Minibinder against a PAS domain-containing protein from Nisaea: interface notes

The site on this target poses a mixed problem: a greasy patch that rewards nonpolar side chains sits right beside arginines and acids that reward charge. A binder helix lying across it has to give each part what it needs without burying a charge in the wrong place.

The target is a PAS domain-containing protein from Nisaea, and the sequence used may be one domain of it. PAS domains are widespread sensing and signalling modules.

Target sequence: MTRLHDFIGEAIAYWEGLSDGSGAPQRAAFDPVDIPRLLPYIVFFDVLDGGCDFRFRVIGEKVRSVFFENYTGRTLLSLAHVEPDGPLVRTFRKAVASRAPVREPVEYVGPDSEVVKHDEVVLPFANKAGAVTHLAVIVVLAQRRSGTGRN

The starting binder is a minibinder of 72 residues.

Starting binder sequence: MTDEKAKRILDKLIKYVEIAKKDPKLKEIAATLAEFLVNLIEDAEIEDEKKFYEDNPEFREIAKEYGIKPPF

Structures and outcomes here were all computed; every change in binding is a prediction, and none was measured.

On the target, Phe30, Pro32, Val33, Leu39, Ile42, Phe44 and Val58 form the nonpolar surface. Arg27 and Arg57 bring positive charge, while Asp31, Asp46 and Glu61 bring negative charge. The binder met this mainly with helix 2, where Phe36 sat on the nonpolar patch and Glu42 and Asp43 paired with Arg57 and Arg27. Helix 1 added Lys12, paired with Asp31, and Tyr16, against Val33. Each step below was made on the best design so far, called the parent.

Step 1. The change was F36E, in the middle of helix 2. Phe36 of the binder touched Phe30, Pro32, Leu39, Ile42, Phe44 and Val58 of the target. The predicted affinity of the F36E variant, set against the parent, came out behind, so the parent stayed. The model gave no interface reliable enough to read new contacts from. The likely reason is that a negative charge is poorly suited to so nonpolar a patch.

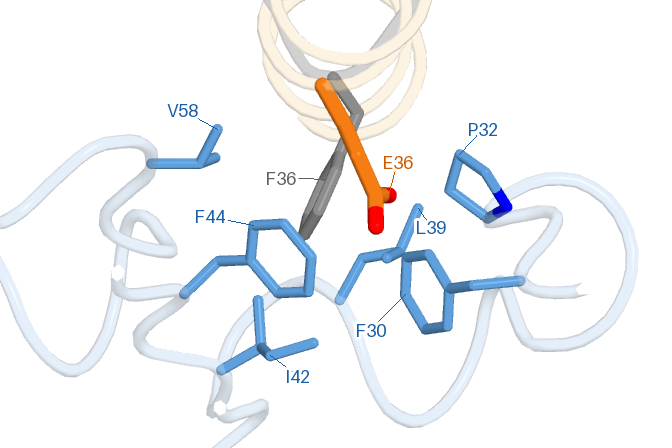
F36E laid onto the earlier design's pose, with the old side chain gray, the new one orange, and the target's Phe30, Pro32, Leu39, Ile42, Phe44 and Val58 blue. Each close-up shows one of several predicted models, with close polar atoms joined by dashes; the text counts only contacts that most of the models share.

Step 2. Two changes came together, Y16H/F36Y. Tyr16, on helix 1, rested against the target's Val33, and Phe36 covered the nonpolar patch as before. Probably, Y16H/F36Y left the binder binding the target less tightly, and the parent was kept. The interface could not be modelled with confidence. Both changes add polarity near nonpolar target residues, which may have hurt, but the pair cannot be split.

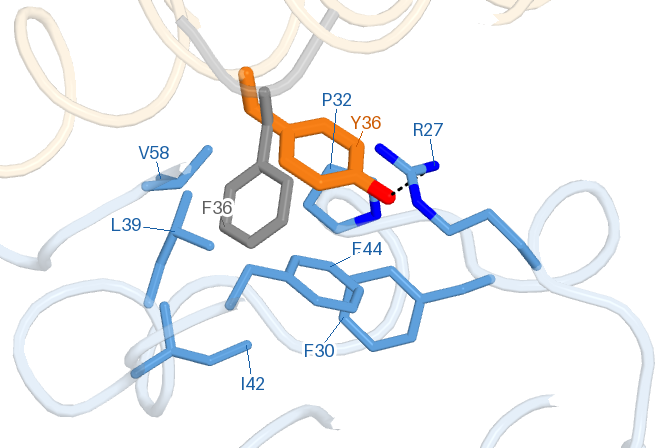
F36Y, shown with the target's Arg27, Phe30, Pro32, Leu39, Ile42, Phe44 and Val58.

Step 3. I29E changed a residue on helix 2, one turn or so from Leu33. Ile29 touched Pro36, Leu39 and Pro40 of the target. Introduced into the parent, I29E was predicted to produce a loss in binding, and it was not carried forward. No trustworthy arrangement of the new side chain emerged. As at position 36, a charge probably fits badly against nonpolar neighbors.

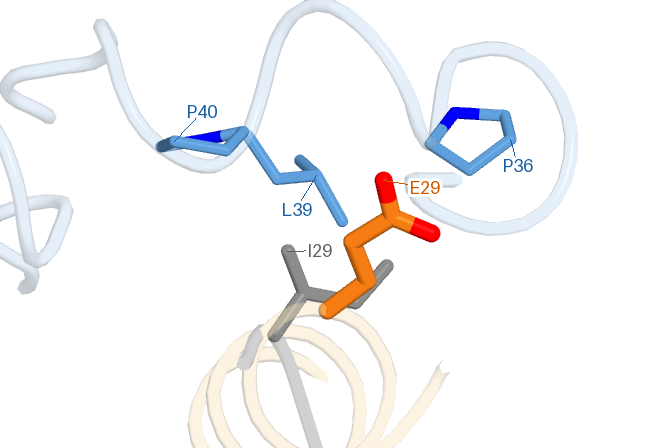
I29E, shown with the target's Pro36, Leu39 and Pro40.

Step 4. This step combined F36Y/L40I/E42K, all on helix 2. Phe36 lay on the nonpolar patch, Leu40 touched the target's Arg27, and Glu42 formed a salt bridge with Arg57. The predicted affinity of the triple variant, set against the parent, came out far behind, and the parent stood. Its contacts could not be read reliably. E42K puts a positive charge where one had paired with an arginine, a plausible contributor, though the three changes were never separated.

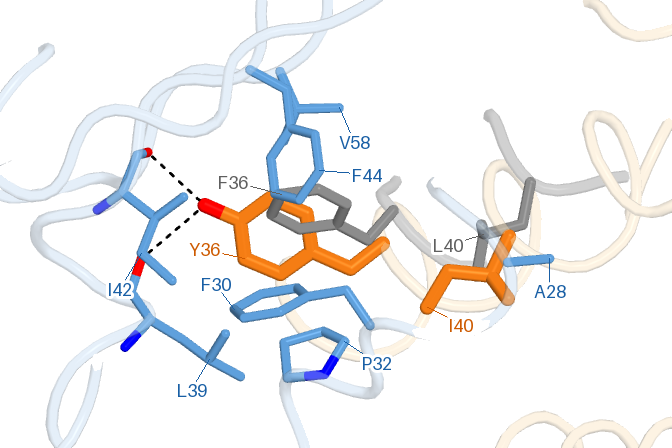
F36Y and L40I, shown with the target's Ala28, Phe30, Pro32, Leu39, Ile42, Phe44 and Val58.

Step 5. The changes were K12F/F36A/E42H. Lys12, on helix 1, paired with the target's Asp31 and touched Val33; Phe36 and Glu42 held the same contacts as before. Probably, K12F/F36A/E42H left the binder binding the target much less tightly, so none of it was kept. Again the predicted complex was too uncertain to interpret. The set removed two charged partners and most of a large nonpolar side chain, and any of these may have mattered.

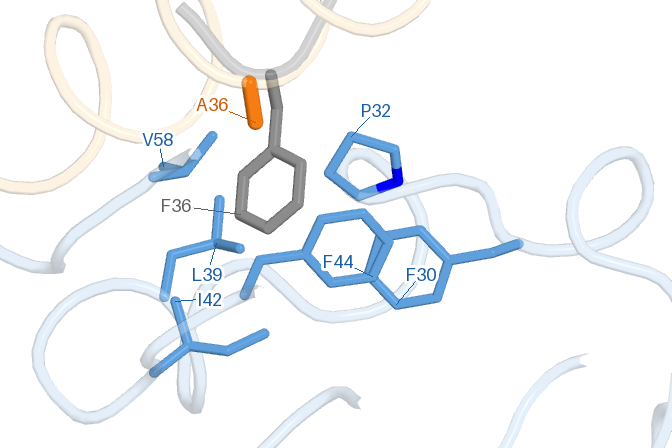
F36A laid onto the earlier design's pose, with the target's Phe30, Pro32, Leu39, Ile42, Phe44 and Val58.

Step 6. E35K/F36N altered two neighbors on helix 2. Glu35 touched the target's Val58 and formed a salt bridge with Arg64, while Phe36 filled the nonpolar patch. Introduced into the parent, E35K/F36N was predicted to produce a large loss in binding, and the parent stayed. The new contacts remained unresolved. The pair set a positive charge near an arginine and a polar group against nonpolar residues; either could be to blame.

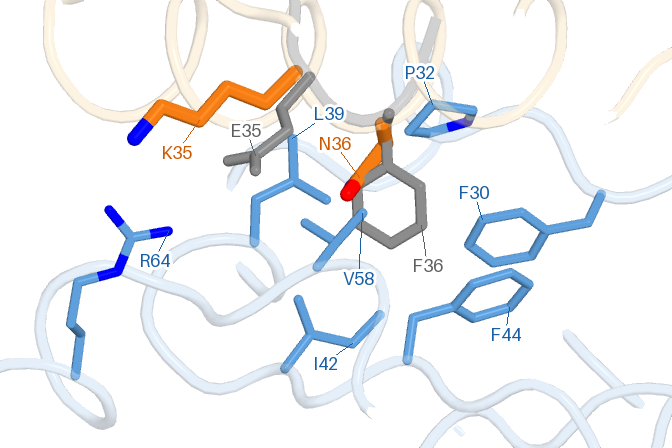
E35K and F36N laid onto the earlier design's pose, with the target's Phe30, Pro32, Leu39, Ile42, Phe44, Val58 and Arg64.

Step 7. N39A shortened a helix 2 side chain between the nonpolar patch and the arginines. Asn39 had hydrogen-bonded to the target's Arg27. The predicted affinity of the N39A variant, set against the parent, came out ahead, and N39A became part of the new parent. Ala39 now made a hydrogen bond to Arg57 through its backbone, and Glu28 was no longer close to the like-charged Glu61. Possibly the polar side chain had cost more to bury than it returned.

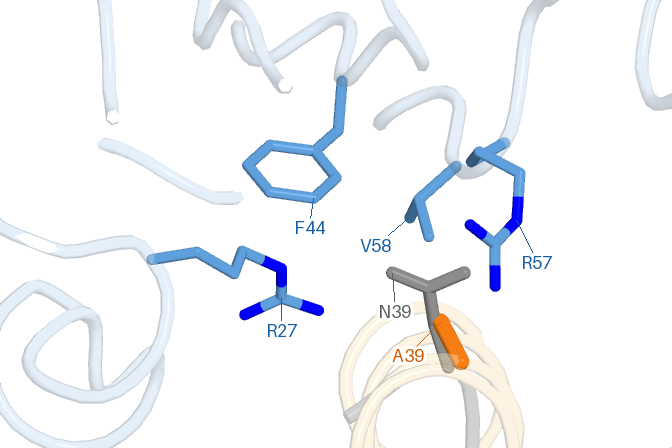
N39A, shown with the target's Arg27, Phe44, Arg57 and Val58.

Step 8. I29V tested a smaller aliphatic residue at the position seen in step 3. Ile29 still touched Pro36, Leu39 and Pro40 of the target. Probably, I29V left the binder binding the target less tightly, and Ile29 was retained. Val29 reached the same three residues, but only lightly. Its smaller side chain probably covered less of this nonpolar surface.

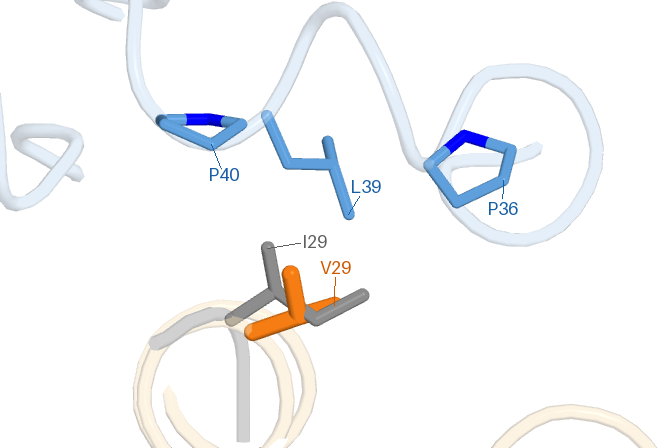
I29V, shown with the target's Pro36, Leu39 and Pro40.

Step 9. L13F enlarged a residue on helix 1, at the rim of the interface. Leu13 made only slight contact with the target's Pro32 and Val33. Introduced into the parent, L13F was predicted to produce a loss in binding, so Leu13 stayed. Phe13 grazed Val33 alone. So small a shift in contact does not explain the result.

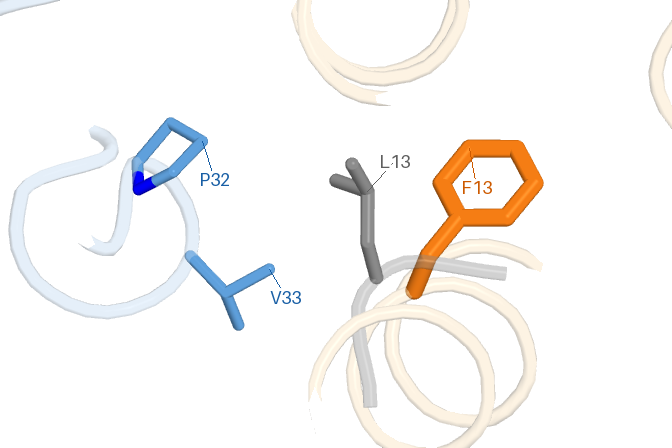
L13F, shown with the target's Pro32 and Val33.

Step 10. E42S replaced an acid on helix 2. Glu42 formed a salt bridge with the target's Arg57. The predicted affinity of the E42S variant, set against the parent, came out behind, and Glu42 was kept. Ser42 still hydrogen-bonded to Arg57. The likely reason is that a neutral serine cannot replace the attraction between opposite charges.

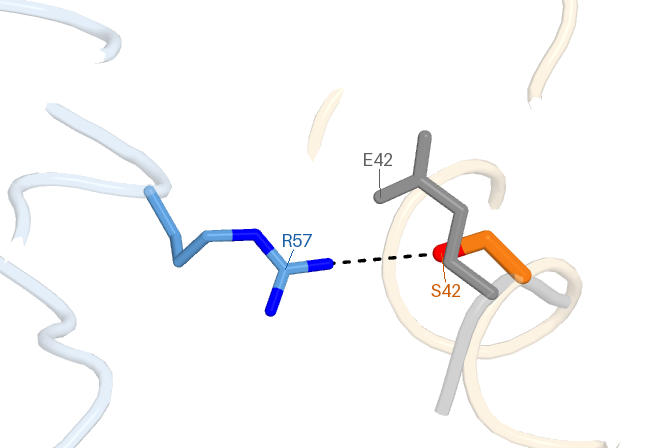
E42S, shown with the target's Arg57.

Step 11. K5L/F36Y paired a change early in helix 1 with one at the center of helix 2. Lys5 just brushed the target's Ala28, and Phe36 touched Phe30, Pro32, Ile42, Phe44 and Val58. Probably, K5L/F36Y left the binder binding the target less tightly, and neither change was carried on. Leu5 made fuller contact with Ala28, but Tyr36 lost Ile42 and Ile29 lost Leu39. Tyrosine's added polarity may have been the cost, though the pairing leaves that open.

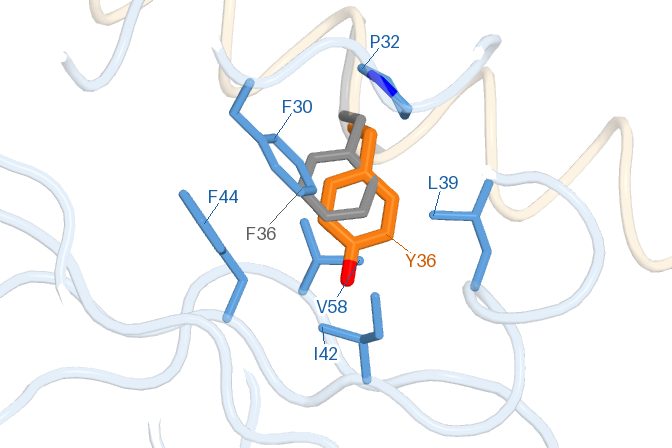
F36Y, shown with the target's Phe30, Pro32, Leu39, Ile42, Phe44 and Val58.

Step 12. E28T/I29Y changed adjacent residues near the start of helix 2. In the parent, Glu28 touched the target's Pro40 and formed a salt bridge with Lys62, and Ile29 met Pro36, Leu39 and Pro40. Introduced into the parent, E28T/I29Y was predicted to produce a large loss in binding, and the parent was unchanged. No dependable contacts could be assigned. Losing the charge opposite Lys62 may have contributed, as may the bulkier, more polar Tyr29.

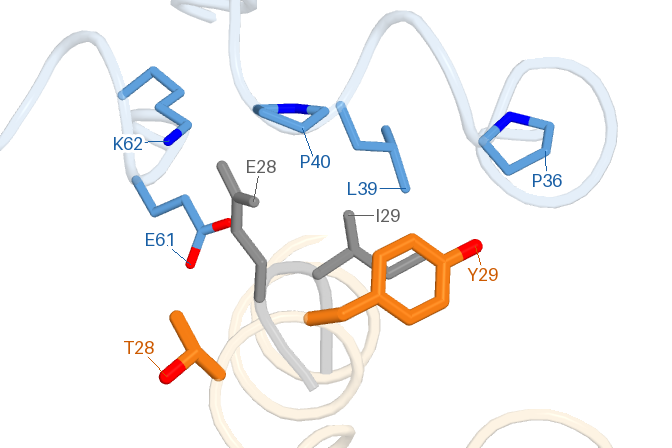
E28T and I29Y, shown with the target's Pro36, Leu39, Pro40, Glu61 and Lys62.

Step 13. F36Y/L40M/D43E spanned two turns of helix 2. Phe36 sat on the nonpolar patch and Leu40 against the target's Arg27; Asp43 paired with Arg27 and Arg57 and hydrogen-bonded to His134, despite lying near the like-charged Asp46. The predicted affinity of the triple variant, set against the parent, came out behind, so the parent held. Tyr36 kept the patch and added Leu39, Met40 moved to Pro32, and Glu43 kept both salt bridges but lost His134. With so much contact preserved, the contacts do not settle the cause.

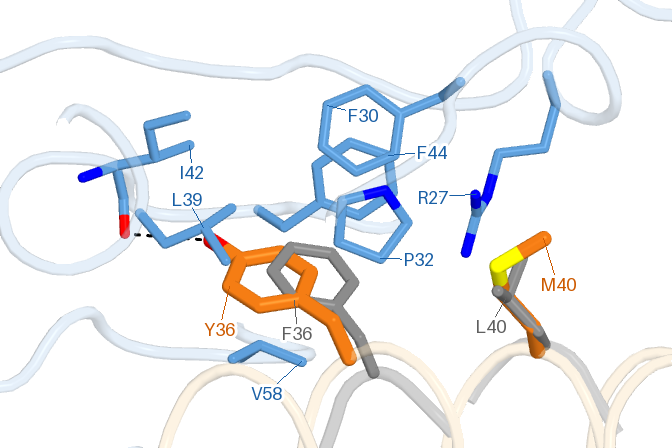
F36Y and L40M, shown with the target's Arg27, Phe30, Pro32, Leu39, Ile42, Phe44 and Val58.

Step 14. E28D/L33M made two conservative changes on helix 2. Glu28 touched Pro40 and paired with Lys62 of the target, and Leu33 touched Pro32 and Leu39. Probably, E28D/L33M left the binder binding the target more tightly, and both changes entered the new parent. Met33 covered Val33 as well as Pro32 and Leu39, whereas Asp28 now lay against the like-charged Glu61. Methionine's added nonpolar contact may have helped, but the two were not tested apart.

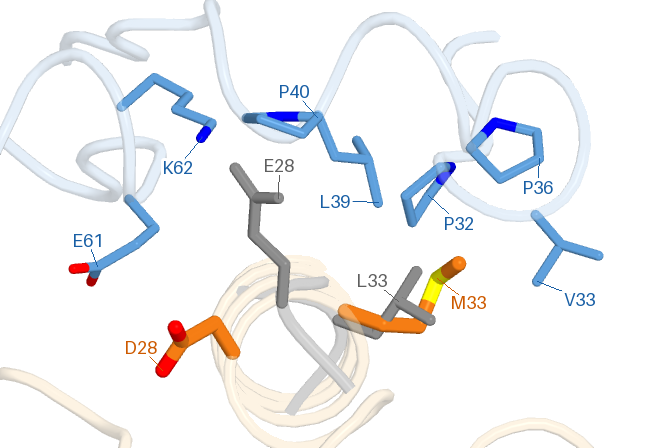
E28D and L33M, shown with the target's Pro32, Val33, Pro36, Leu39, Pro40, Glu61 and Lys62.

Step 15. F36L swapped an aromatic residue for a smaller aliphatic one. Phe36 touched Phe30, Pro32, Leu39, Ile42, Phe44 and Val58 of the target. Introduced into the parent, F36L was predicted to produce a gain in binding, and Leu36 was carried forward. It kept Pro32, Ile42, Phe44 and Val58 but gave up Phe30 and Leu39, while Ala39 gained contact with Arg57 and Leu40 with Ala28. Leucine probably suits the patch because it stays fully nonpolar, though its own contacts alone do not explain a gain.

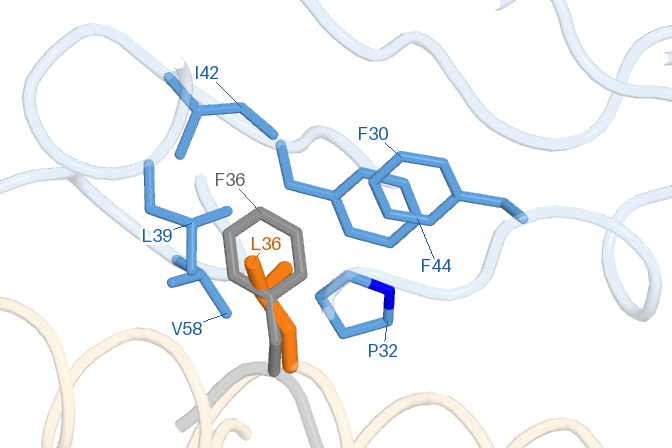
F36L, shown with the target's Phe30, Pro32, Leu39, Ile42, Phe44 and Val58.

Step 16. D43A removed an acid toward the end of helix 2. Asp43 formed salt bridges with the target's Arg27 and Arg57 and a hydrogen bond with His134, again near Asp46. The predicted affinity of the D43A variant, set against the parent, came out behind, and Asp43 stayed. Ala43 kept contact with Arg27, including a backbone hydrogen bond, but both salt bridges were gone. Losing that charge is the likely reason.

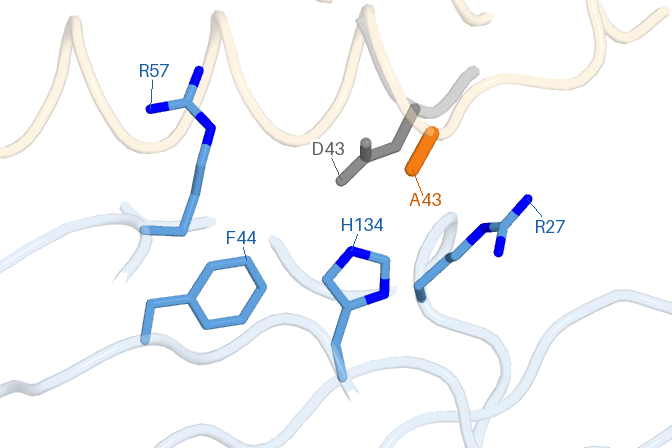
D43A, shown with the target's Arg27, Phe44, Arg57 and His134.

Step 17. D43H tried a ring at the same position, where Asp43 still paired with Arg27 and Arg57 and hydrogen-bonded to His134. Probably, D43H left the binder binding the target much less tightly, and the parent did not change. His43 touched Arg27 and His134 and made a backbone hydrogen bond to Arg27, yet formed no salt bridge. Histidine carries no negative charge to offer the two arginines, which probably outweighed its extra contact.

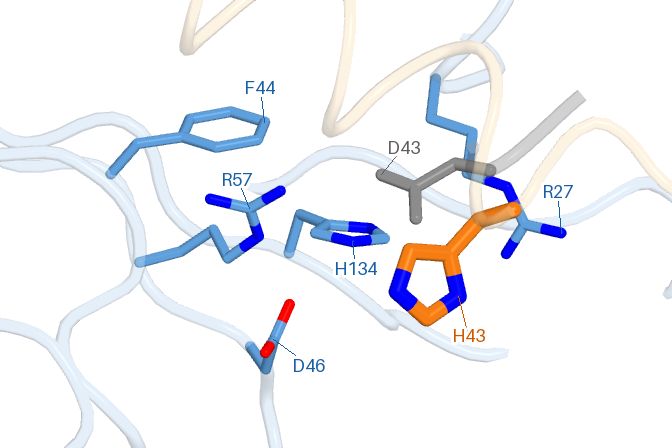
D43H, shown with the target's Arg27, Phe44, Asp46, Arg57 and His134.

Step 18. I29V/E35A/I68L joined two helix 2 changes to one in the loop near the binder's end. In this parent, Ile29 touched the target's Pro40, Glu35 touched Val58, and Ile68 touched Arg57. Introduced into the parent, the three together were predicted to produce a gain in binding, and all were carried forward. Val29 met Leu39, Ala35 kept Val58, and Leu68 held Arg57 and added Thr72. That added contact may have helped, but no single change can take the credit; I29V alone had been predicted to lose in an earlier parent.

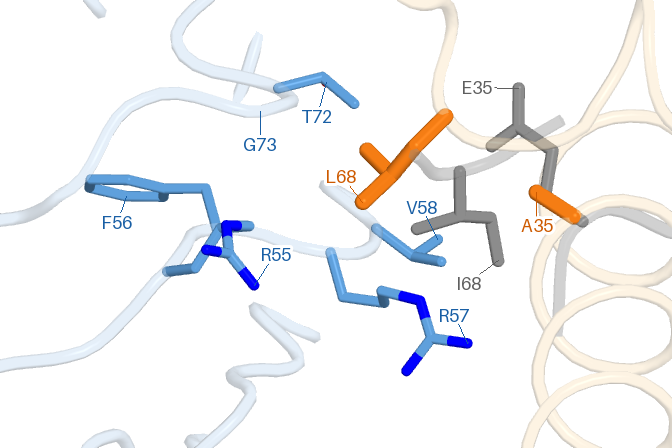
E35A and I68L, shown with the target's Arg55, Phe56, Arg57, Val58, Thr72 and Gly73.

Step 19. A39F/L68A enlarged one contact residue and trimmed another. Ala39 hydrogen-bonded to the target's Arg27 through its backbone and touched Arg57, while Leu68 touched Arg57 and Thr72. The predicted affinity of the A39F/L68A variant, set against the parent, came out far behind, so the parent stood. Phe39 reached Arg27, Phe44, Arg57, Val58 and His134, but Ala68 made only faint contact, and the Lys12 pairing with Asp31 disappeared. The larger ring may have disturbed its surroundings, though the effects of the two changes remain mixed.

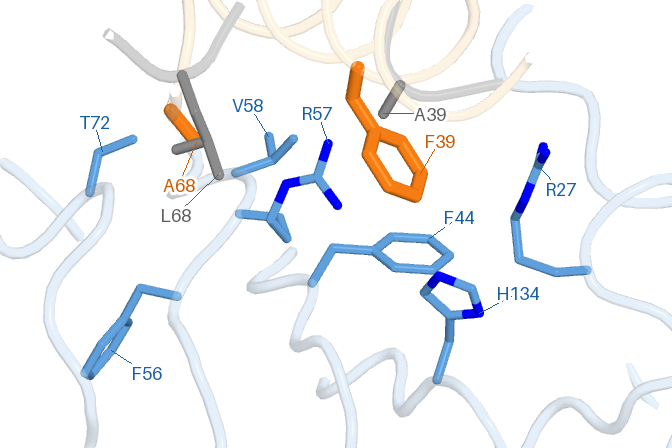
A39F and L68A, shown with the target's Arg27, Phe44, Phe56, Arg57, Val58, Thr72 and His134.

The best design was therefore the parent from step 18, carrying E28D/I29V/L33M/E35A/F36L/N39A/I68L relative to the start. Its predicted binding was far better than the starting binder's.

Final binder sequence: MTDEKAKRILDKLIKYVEIAKKDPKLKDVAATMAALLVALIEDAEIEDEKKFYEDNPEFREIAKEYGLKPPF

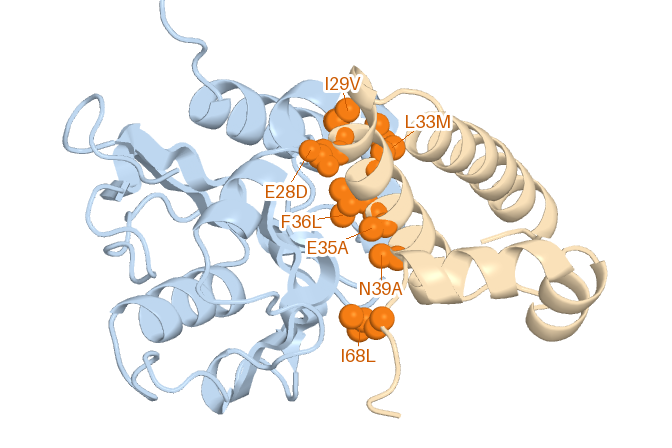
The whole final complex, target pale blue and binder pale orange, with side chains that differ from the start as orange spheres.

What this target wants from a binder

The predictions favor a helix with a nonpolar face over Pro32, Val33, Leu39, Ile42, Phe44 and Val58 of the target, and acids beside it for the arginines. Binder position 36 is central and should be nonpolar: leucine was favored over phenylalanine, and glutamate alone was disfavored. Tyrosine, alanine and asparagine also lost there, but always alongside other changes. Position 33 suits a nonpolar residue, with methionine favored only in company with E28D. Position 29 should stay aliphatic and uncharged; the choice between isoleucine and valine remains open.

Position 39 favors a small residue. Alanine improved on asparagine by itself, while the case against phenylalanine is clouded by L68A. Positions 42 and 43 carry the charge: glutamate at 42 faces Arg57, and aspartate at 43 faces Arg27 and Arg57. Neutral replacements tested singly were disfavored at both, so those acids are worth keeping, even with Asp46 nearby.

The support at the edges is less certain. Lys12 pairs with Asp31, Ala35 rests on Val58, and Leu68 reaches Arg57 and Thr72, but none of these was tested alone. The main things to avoid are a charge against the nonpolar patch and the loss of an acid facing the arginines. More contact is not a sufficient guide: Phe39 touched more of the target than Ala39, yet its variant was predicted to bind far less tightly.